# A minibinder on the surface of carboxylesterase NlhH

The surface that this binder covers on the bacterial carboxylesterase NlhH is largely hydrophobic. Helices and loops contribute aliphatic, aromatic and methionine side chains, interspersed with charged residues and exposed backbone.

Target sequence: MAYRFDPELVPWIPMIGEVESDLSDIVAARVKVAELFASVETAPFPEGVTTRDVTVPGDPGVRVRVYTPRDATGGGVLYIHGGGFIIGNIEMGDGDAAAIADEIGAVVVSVDYRLAPENPFPAGLEDCYTALVWTAEHAAELGIDPARIAVAGESAGGGLSAALALLARDRGGPALCFQVLNIPELDDRLDTPSMRQFTDTPMWRTDRAEISWKYYLCGDSTVDGEDGRHYAAPARAEDLSGLPPAFVSTCEFDPLRDEGLSYAQRLLQAGVSTELHHYPGTFHGSSLVREAGVTKRMTSDLRGALKRALGGTP

Starting binder, 67 residues in three helices: MNVDEMTDEEVEELIKKKIDKLAENFFTDKEGLEEYAKILEESSPNVKEEYRALAELHEILISAYIM

A model of the two together, with the target as the first chain:
């Protein structure tokens, strides 16, 4: 390996490198993912965190999972999972969503959005927007202050979180008080130095990003009667003013690194308060190595920022 | 599954089952996985921490499969 990975991540990389899905057969890949998750015993949720599944009315309806903490503090989080817009599900995010609910005292609404290529852009984003509107309309019932709703996501979910902030602003929709853009996928142009360099990194690399965007953008990019390409790829948006304050994170050995760094800088230049963290020695998704010191810092930084934004005391 | 409430013998059985499941799901040849498992056995302070490391590996490999 040519990259100087964090020493606590290094032992995991050989095993990760032997495991890769064939994204050219996405239906088979999703079946395999479901089988793999069925083979893992789920940890119990933190004491007092309860869940319920709701089908939010829409055309189509949108399944959400609501995580209610024992000691709710009035914050709400719309949680958007990753998976390159083409894979993933609510269950992948159960652990994170429950931990956010417990540690922050926020009600978390995790969105089971439609996946590409069967449902190309803008289907999944519209599902996230439907869930946001529902969350705001039902805020009192949920135990959420409608002025304290954040959006949060990782990878493609980070891209969808940024896109949702743009869409809510432009539609005059429910206000978001904060956006968590964790190692986000933002730019379909695939022309940054990190995207050109990182063709062989663990978890995510250039060729997988190419497949991800090909599937996501295989439909008509029209939104509200206009070209909506910047809602698929937020890096293309020309005007970032009026967006909610942000937390942005990037990993060093990640093809998405430079687009995340650039987006954070552009948010700042547009007058949007932004907390930016870059983590040397990390790779896309390496935060799943939970015992690594760098992962503990990444988790603490993200959850601390979200807690502060939602009005919680440290 | 709460390994803190289990005997060492019970946890050792879970470790064997976890290794078998990892091999079934991700590997055609379990030699490399078994070498890694031996390193964990030798370096872990106890069988419960050994099991937790294998369970963590399982979750990581699922995520890598998705990515």
């Amino acid at each position: 390996m040519a990259y100087r990975f964090d020493p606590e991540l290094v032992p995991w990389i050989p095993m990760i490198g032997e495991v890769e899905s064939d994204l050219s057969d996405i239906v088979a890949a999703r079946v395999k993912v479901a089988e793999l998750f069925a083979s893992v015993e789920t940890a119990p949720f933190p004491e007092g965190v309860t869940t319920r599944d709701v089908t939010v009315p829409g055309d189509p309806g949108v399944r959400v999972r609501v995580y209610t903490p024992r000691d709710a503090t009035g914050g709400g989080v719309l949680y958007i999972h990753g998976g390159g817009f083409i894979i993933g599900n609510i269950e992948m995010g159960d652990g994170d969503a429950a931990a956010i609910a417990d540690e922050i005292g926020a009600v978390v609404v995790s969105v089971d959005y439609r996946l590409a290529p069967e449902n190309p852009f803008p289907a999944g984003l519209e599902d996230c927007y439907t869930a946001l509107v529902w969350t705001a309309e039902h805020a009192a019932e949920l135990g959420i202050d409608p002025a304290r709703i954040a959006v949060a996501g990782e990878s493609a979910g980070g891209g969808l979180s940024a896109a949702l902030a743009l869409l809510a602003r432009d539609r005059g929709g429910p206000a978001l008080c904060f956006q968590v853009l964790n190692i986000p996928e933002l730019d379909d142009r695939l022309d940054t130095p990190s995207m050109r360099q990182f063709t062989d990194t663990p978890m995510w690399r250039t060729d997988r990003a190419e497949i991800s965007w090909k599937y996501y953008l295989c439909g008509d990019s029209t939104v509200d009667g206009e070209d909506g390409r910047h809602y698929a790829a937020p890096a293309r948006a020309e005007d970032l003013s009026g967006l909610p304050p942000a937390f942005v994170s990037t990993c060093e050995f990640d093809p998405l690194r430079d687009e995340g760094l650039s987006y954070a800088q552009r948010l700042l230049q547009a007058g949007v308060s932004t907390e930016l963290h870059h983590y040397p020695g990390t790779f896309h998704g390496s935060s799943l190595v939970r015992e690594a010191g760098v992962t503990k810092r990444m988790t603490s930084d993200l959850r601390g920022a979200l807690k502060r934004a939602l009005g919680g005391t440290p | 599954m709460n390994v803190d409430e289990m005997t060492d013998e019970e946890v050792e059985e879970l470790i064997k089952k976890k290794i078998d499941k990892l091999a079934e799901n991700f590997f055609t040849d379990k030699e490399g996985l078994e070498e890694y498992a031996k390193i964990l056995e030798e370096s872990s302070p106890n069988v419960k921490e050994e099991y937790r490391a294998l369970a963590e590996l399982h979750e990581i490999l699922i995520s890598a499969y998705i990515m």

All structures and effects here are computed, not measured in an experiment. Each design is made from the baseline, the best design so far, and compared with it.

## K21G and F26Y

Swapping K21G and F26Y into helix 1 has a negative predicted effect. In the baseline, Lys21 rests against target Ser39, and Phe26 against target Val19 and Leu36. The variant cannot be placed reliably, so its contacts are unknown. Glycine may loosen the helix, or the added hydroxyl may suit its nonpolar neighbors poorly.

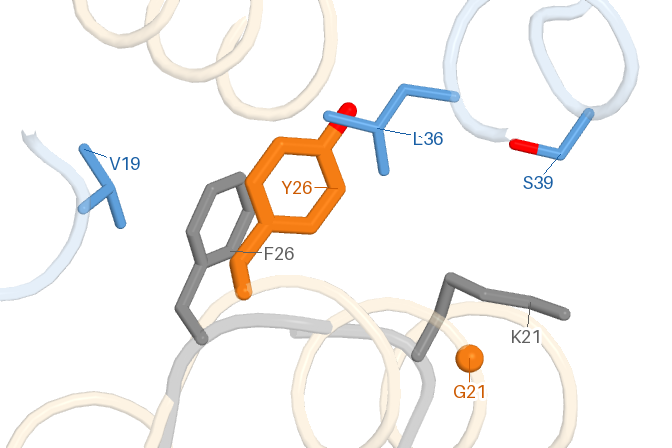
K21G and F26Y near target Val19, Leu36 and Ser39, with old side chains gray, new ones orange and target residues blue. Throughout, dashed lines are the polar contacts of just the one model drawn; only those that persist from model to model count as bonds in the text.

## N25W and Y65N

With N25W and Y65N, the predicted effect is negative. Binder Asn25 normally hydrogen-bonds to target Lys32 and Ser39, while Tyr65 on helix 3 lies between the target's Val19–Ser21 loop and its Lys32, Val33 and Leu36. No dependable binding mode emerges. Losing the tyrosine ring is a plausible cause, though neither swap is isolated.

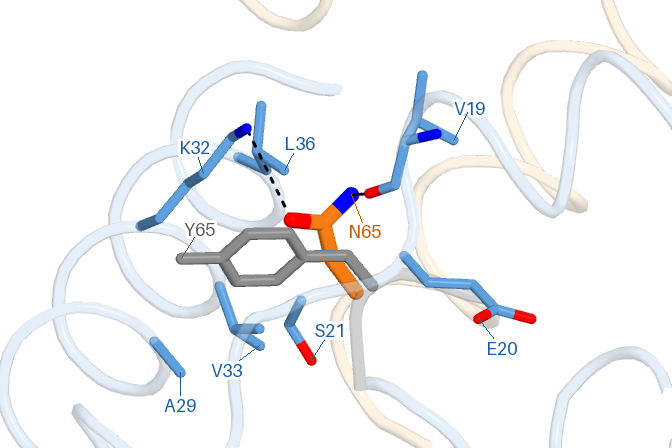
Y65N with target Val19, Ser21, Val33 and Leu36.

## S63W

The predicted effect of S63W, in helix 3, is positive. Serine touches only target Leu288, whereas tryptophan also reaches Met92. Covering more hydrophobic surface apparently outweighs the hydrogen bonds that binder Asn25 loses. This design becomes the baseline.

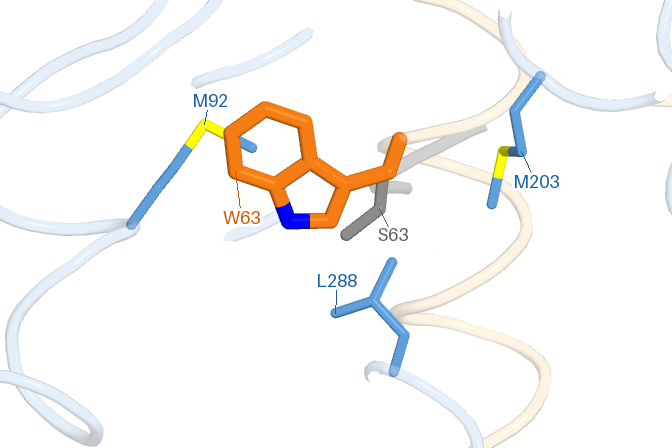
S63W with target Met92, Met203 and Leu288.

## E56W and I66F

Pairing E56W with I66F in helix 3 gives a negative prediction. Glu56 only grazes the target, while tryptophan meets its Arg290 and Glu291. Phe66 keeps target Ile87 but trades Val33 and Met92 for Gly83 and Ile86. Either larger side chain may fit poorly.

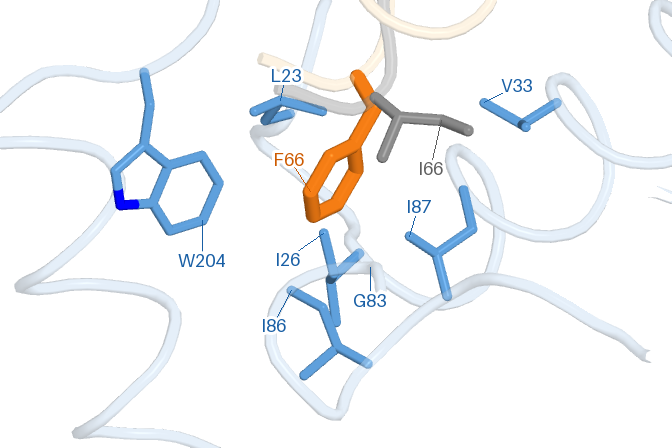
I66F with target Val33, Gly83, Ile86 and Ile87.

## T28K

T28K is predicted to be neutral and is not kept. Neither threonine nor lysine makes lasting contact with the target from this binder loop.

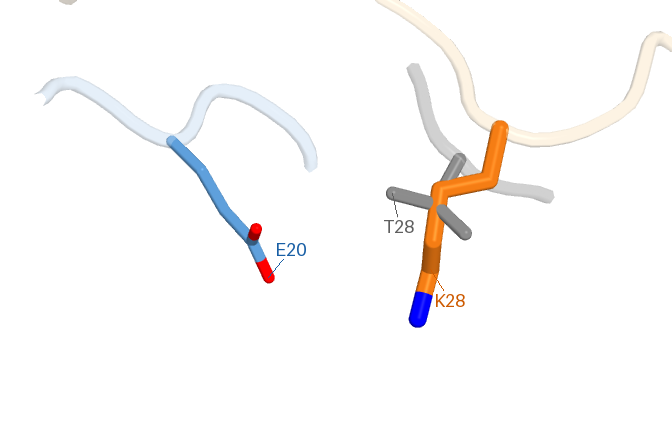
T28K with target Glu20.

## A64V

For A64V, the predicted effect is strongly negative. Ala64 on helix 3 sits against target Val19, and with valine the binder's placement becomes uncertain. A branched side chain may crowd this close approach, and valine also favors helices less than alanine does.

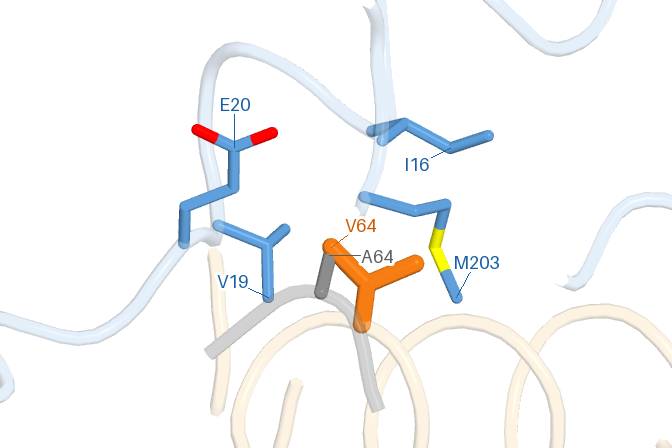
A64V with target Ile16, Val19 and Met203.

## E56N

E56N has a positive predicted effect and joins the baseline. Where glutamate skims target Trp12, Leu288 and Arg290, asparagine contacts Trp12 and hydrogen-bonds to the backbone of Leu288 and Arg290. An amide can donate hydrogen bonds, unlike a carboxylate, which probably suits this stretch of exposed backbone.

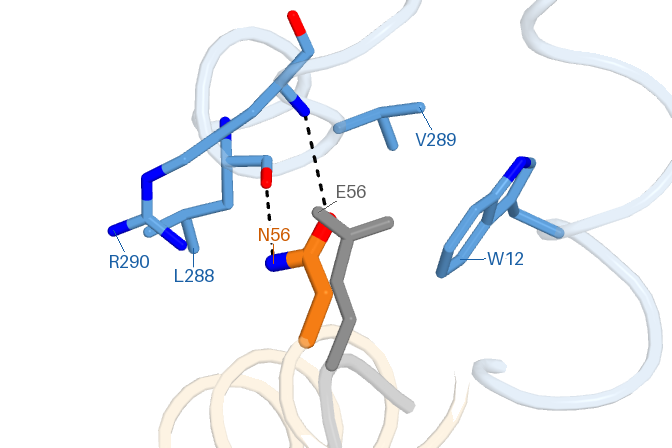
E56N with target Trp12, Leu288 and Arg290.

## F26L

The prediction for F26L is negative. Leucine retains target Leu36 but loses Val19, although binder Leu61 gains target Ile16. The aromatic ring may fill this space on helix 1 better.

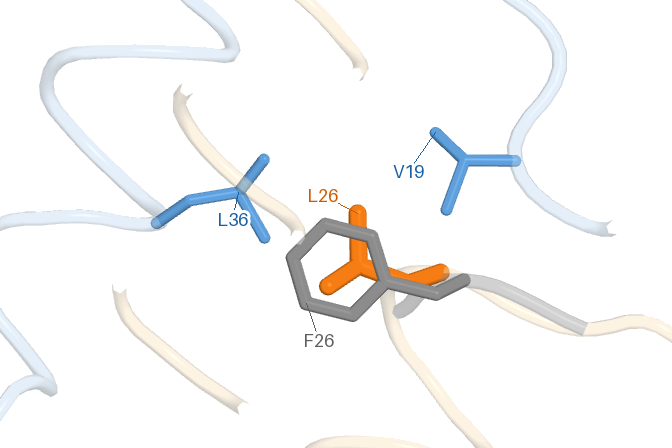
F26L with target Val19 and Leu36.

## M67F

At the binder's C-terminus, M67F has a neutral predicted effect, so methionine stays. Both residues touch target Met203, Trp204 and His284, and both hydrogen-bond through their backbone to Arg208.

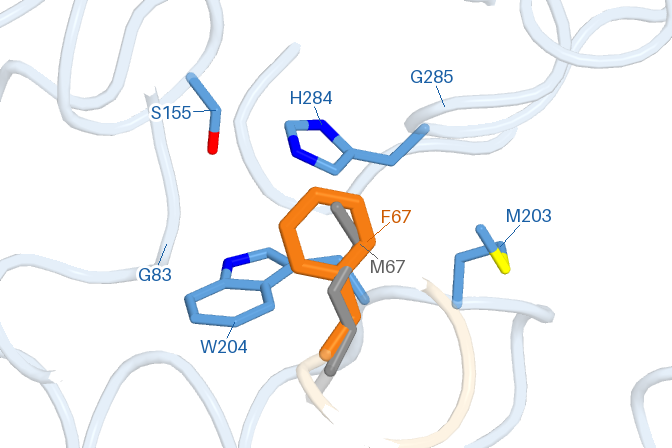
M67F with target Met203, Trp204 and His284.

## H58K

H58K, in helix 3, comes out negative in the prediction. Histidine lies against target Ser39 and Val40, while lysine keeps Val40 and hydrogen-bonds to the backbone of Phe37 and Val40. Among other shifts, binder Asn56 loses target Trp12 and its bond to Arg290, suggesting that the new bonds come at the expense of fit elsewhere.

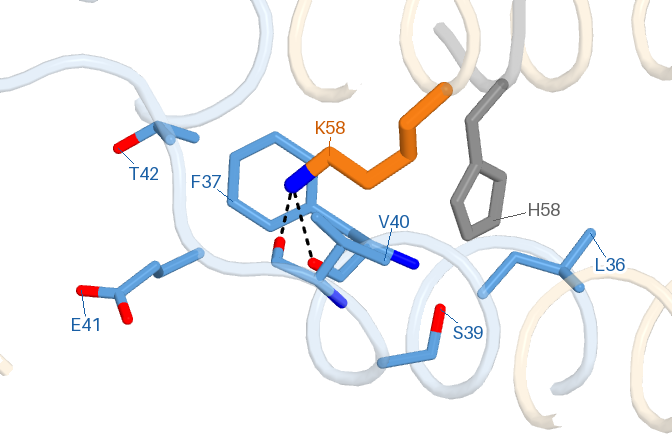
H58K with target Phe37, Ser39 and Val40.

## A64E

The computed effect of A64E is negative. Glutamate extends beyond target Val19 to Ile16 and Met203, bonding to the latter's backbone, while binder Leu61 loses target Met15. Lodging a larger, charged group among nonpolar residues probably costs more than the added contacts return.

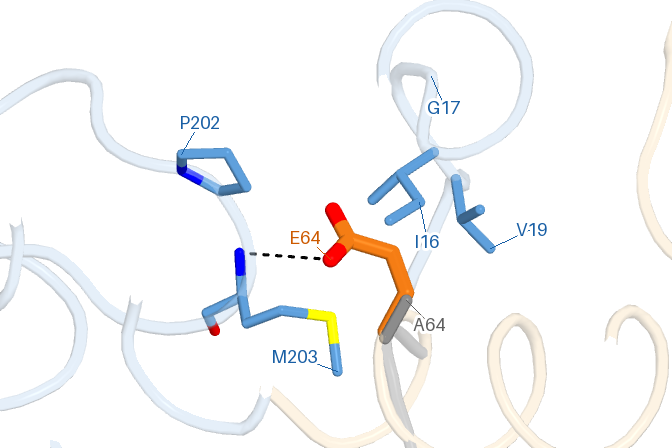
A64E with target Ile16, Val19 and Met203.

## G32K and I62A

Together, G32K and I62A have a strongly positive predicted effect, and both enter the baseline. On helix 2, glycine only brushes target Met15, but the binder's new Lys32 forms a salt bridge with target Glu18. Nearby, binder Tyr36 gains target Pro14 and a hydrogen bond to Glu18.

On helix 3, Ala62 touches target Leu36 and Phe37 as isoleucine does, with less bulk. Some contacts lapse, including that of binder Phe26 with target Val19. Charge pairing, relief of crowding or both may explain the gain.

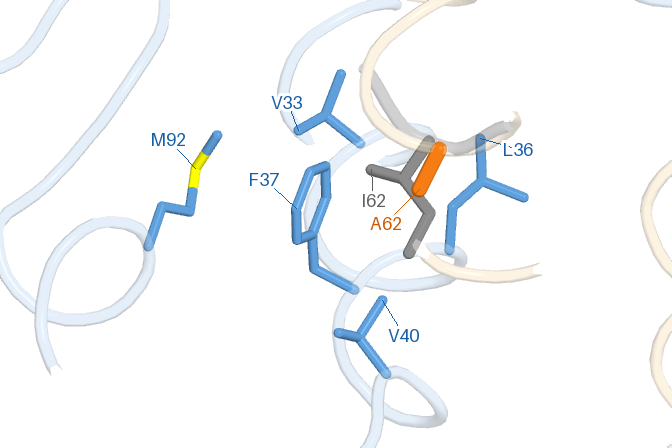
I62A with target Leu36, Phe37 and Val40.

## Y65W

Y65W leaves the prediction essentially unchanged and is not adopted. Tryptophan keeps tyrosine's partners, adding target Ala29 and a bond to the Glu20 backbone, while binder Ala62 loses target Leu36. The site appears to accept either ring.

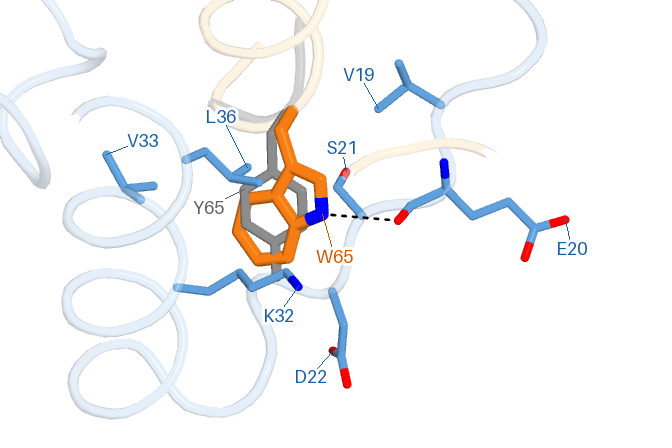
Y65W with target Val19, Glu20, Lys32 and Leu36.

## L40M and N56Y

The predicted effect of L40M with N56Y is negative. Binder Leu40, on helix 2, covers target Trp12 and Met15, whereas methionine holds neither. Tyr56 preserves the bonds to the backbone of target Leu288 and Arg290 and touches Trp12. Lost leucine packing or added tyrosine bulk could be responsible.

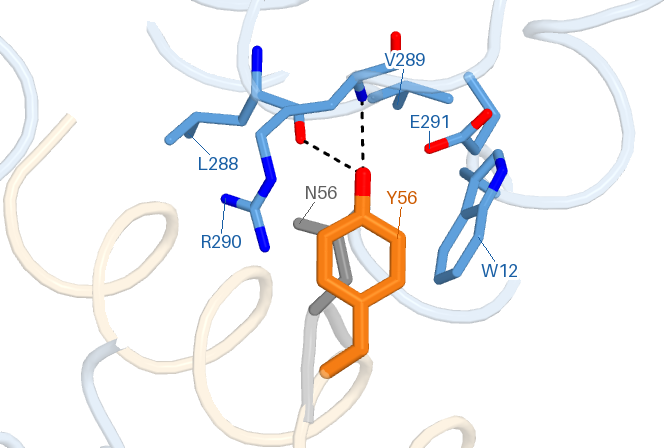
N56Y with target Trp12, Leu288 and Arg290.

## Y36M and M67W

Combining Y36M and M67W is neutral in the prediction, and the baseline stands. Met36 keeps target Met15 but exchanges Pro14 and Glu18 for Pro11 and Trp12. Trp67 adds target Ser155, Gly285 and Leu288 to methionine's contacts. The swaps may each matter little, or they may cancel.

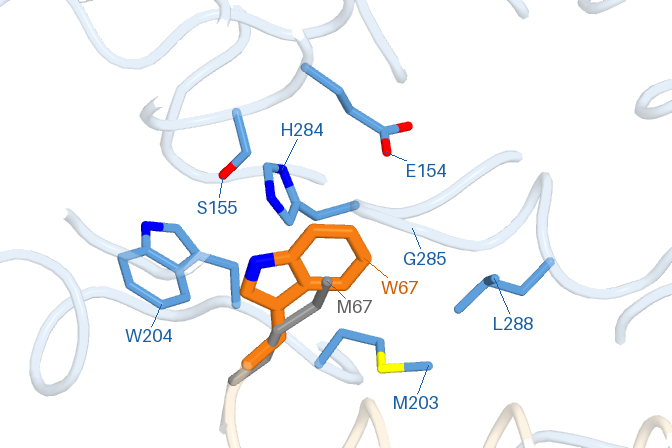
M67W with target Ser155, Trp204, His284 and Leu288.

## F26L alongside G32K and I62A

On the present baseline, F26L has a negative predicted effect. Both side chains now touch only target Leu36, so losing Val19 cannot account for both leucine results. The contacts leave the preference unexplained; the ring may support the binder's own fold.

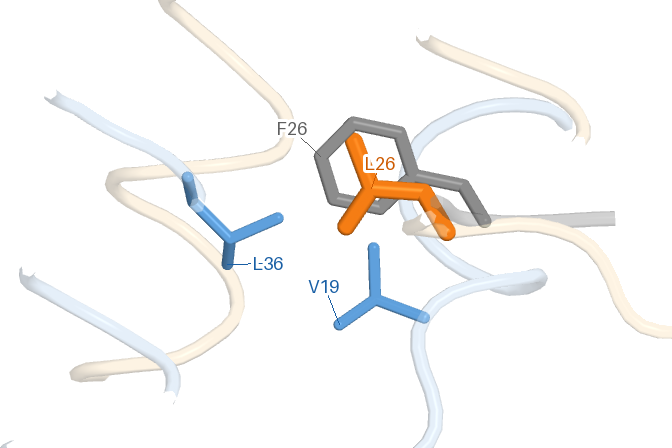
F26L with target Val19 and Leu36.

## What NlhH wants from a binder

The best design carries G32K, E56N, I62A and S63W, with a strongly positive predicted effect relative to the start.

Final sequence: MNVDEMTDEEVEELIKKKIDKLAENFFTDKEKLEEYAKILEESSPNVKEEYRALANLHEILAWAYIM

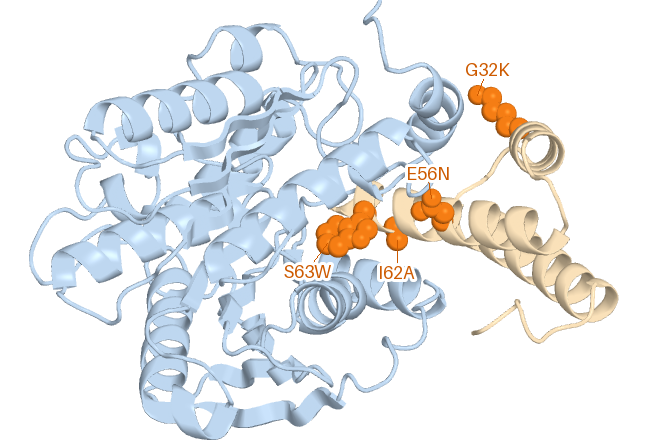
The final complex, with the target pale blue, the binder pale orange and side chains that differ from the start as orange spheres.

The predictions favor a hydrophobic face on helix 3. Binder Leu57, Ile60 and Leu61 cover the target's Trp12, Met15, Ile16 and Val19, and tryptophan at 63 spans target Phe37, Met92 and Leu288. Position 65 accepts tyrosine or tryptophan, and position 67 methionine or phenylalanine. Between the large residues, alanine is preferred at 64 and features at 62 in the best design.

Polar groups are favored where they have specific partners: asparagine at 56 for the backbone of target Leu288 and Arg290, and lysine at 32, tested only with I62A, for target Glu18. Binder Phe26 and His58 are worth keeping.

The predictions disfavor valine or glutamate at 64, leucine at 26 and lysine at 58. Paired swaps also suggest caution in removing the ring at 65 or replacing binder Leu40 or Ile66. Extra contacts alone are a poor guide, since several designs add them with no predicted benefit.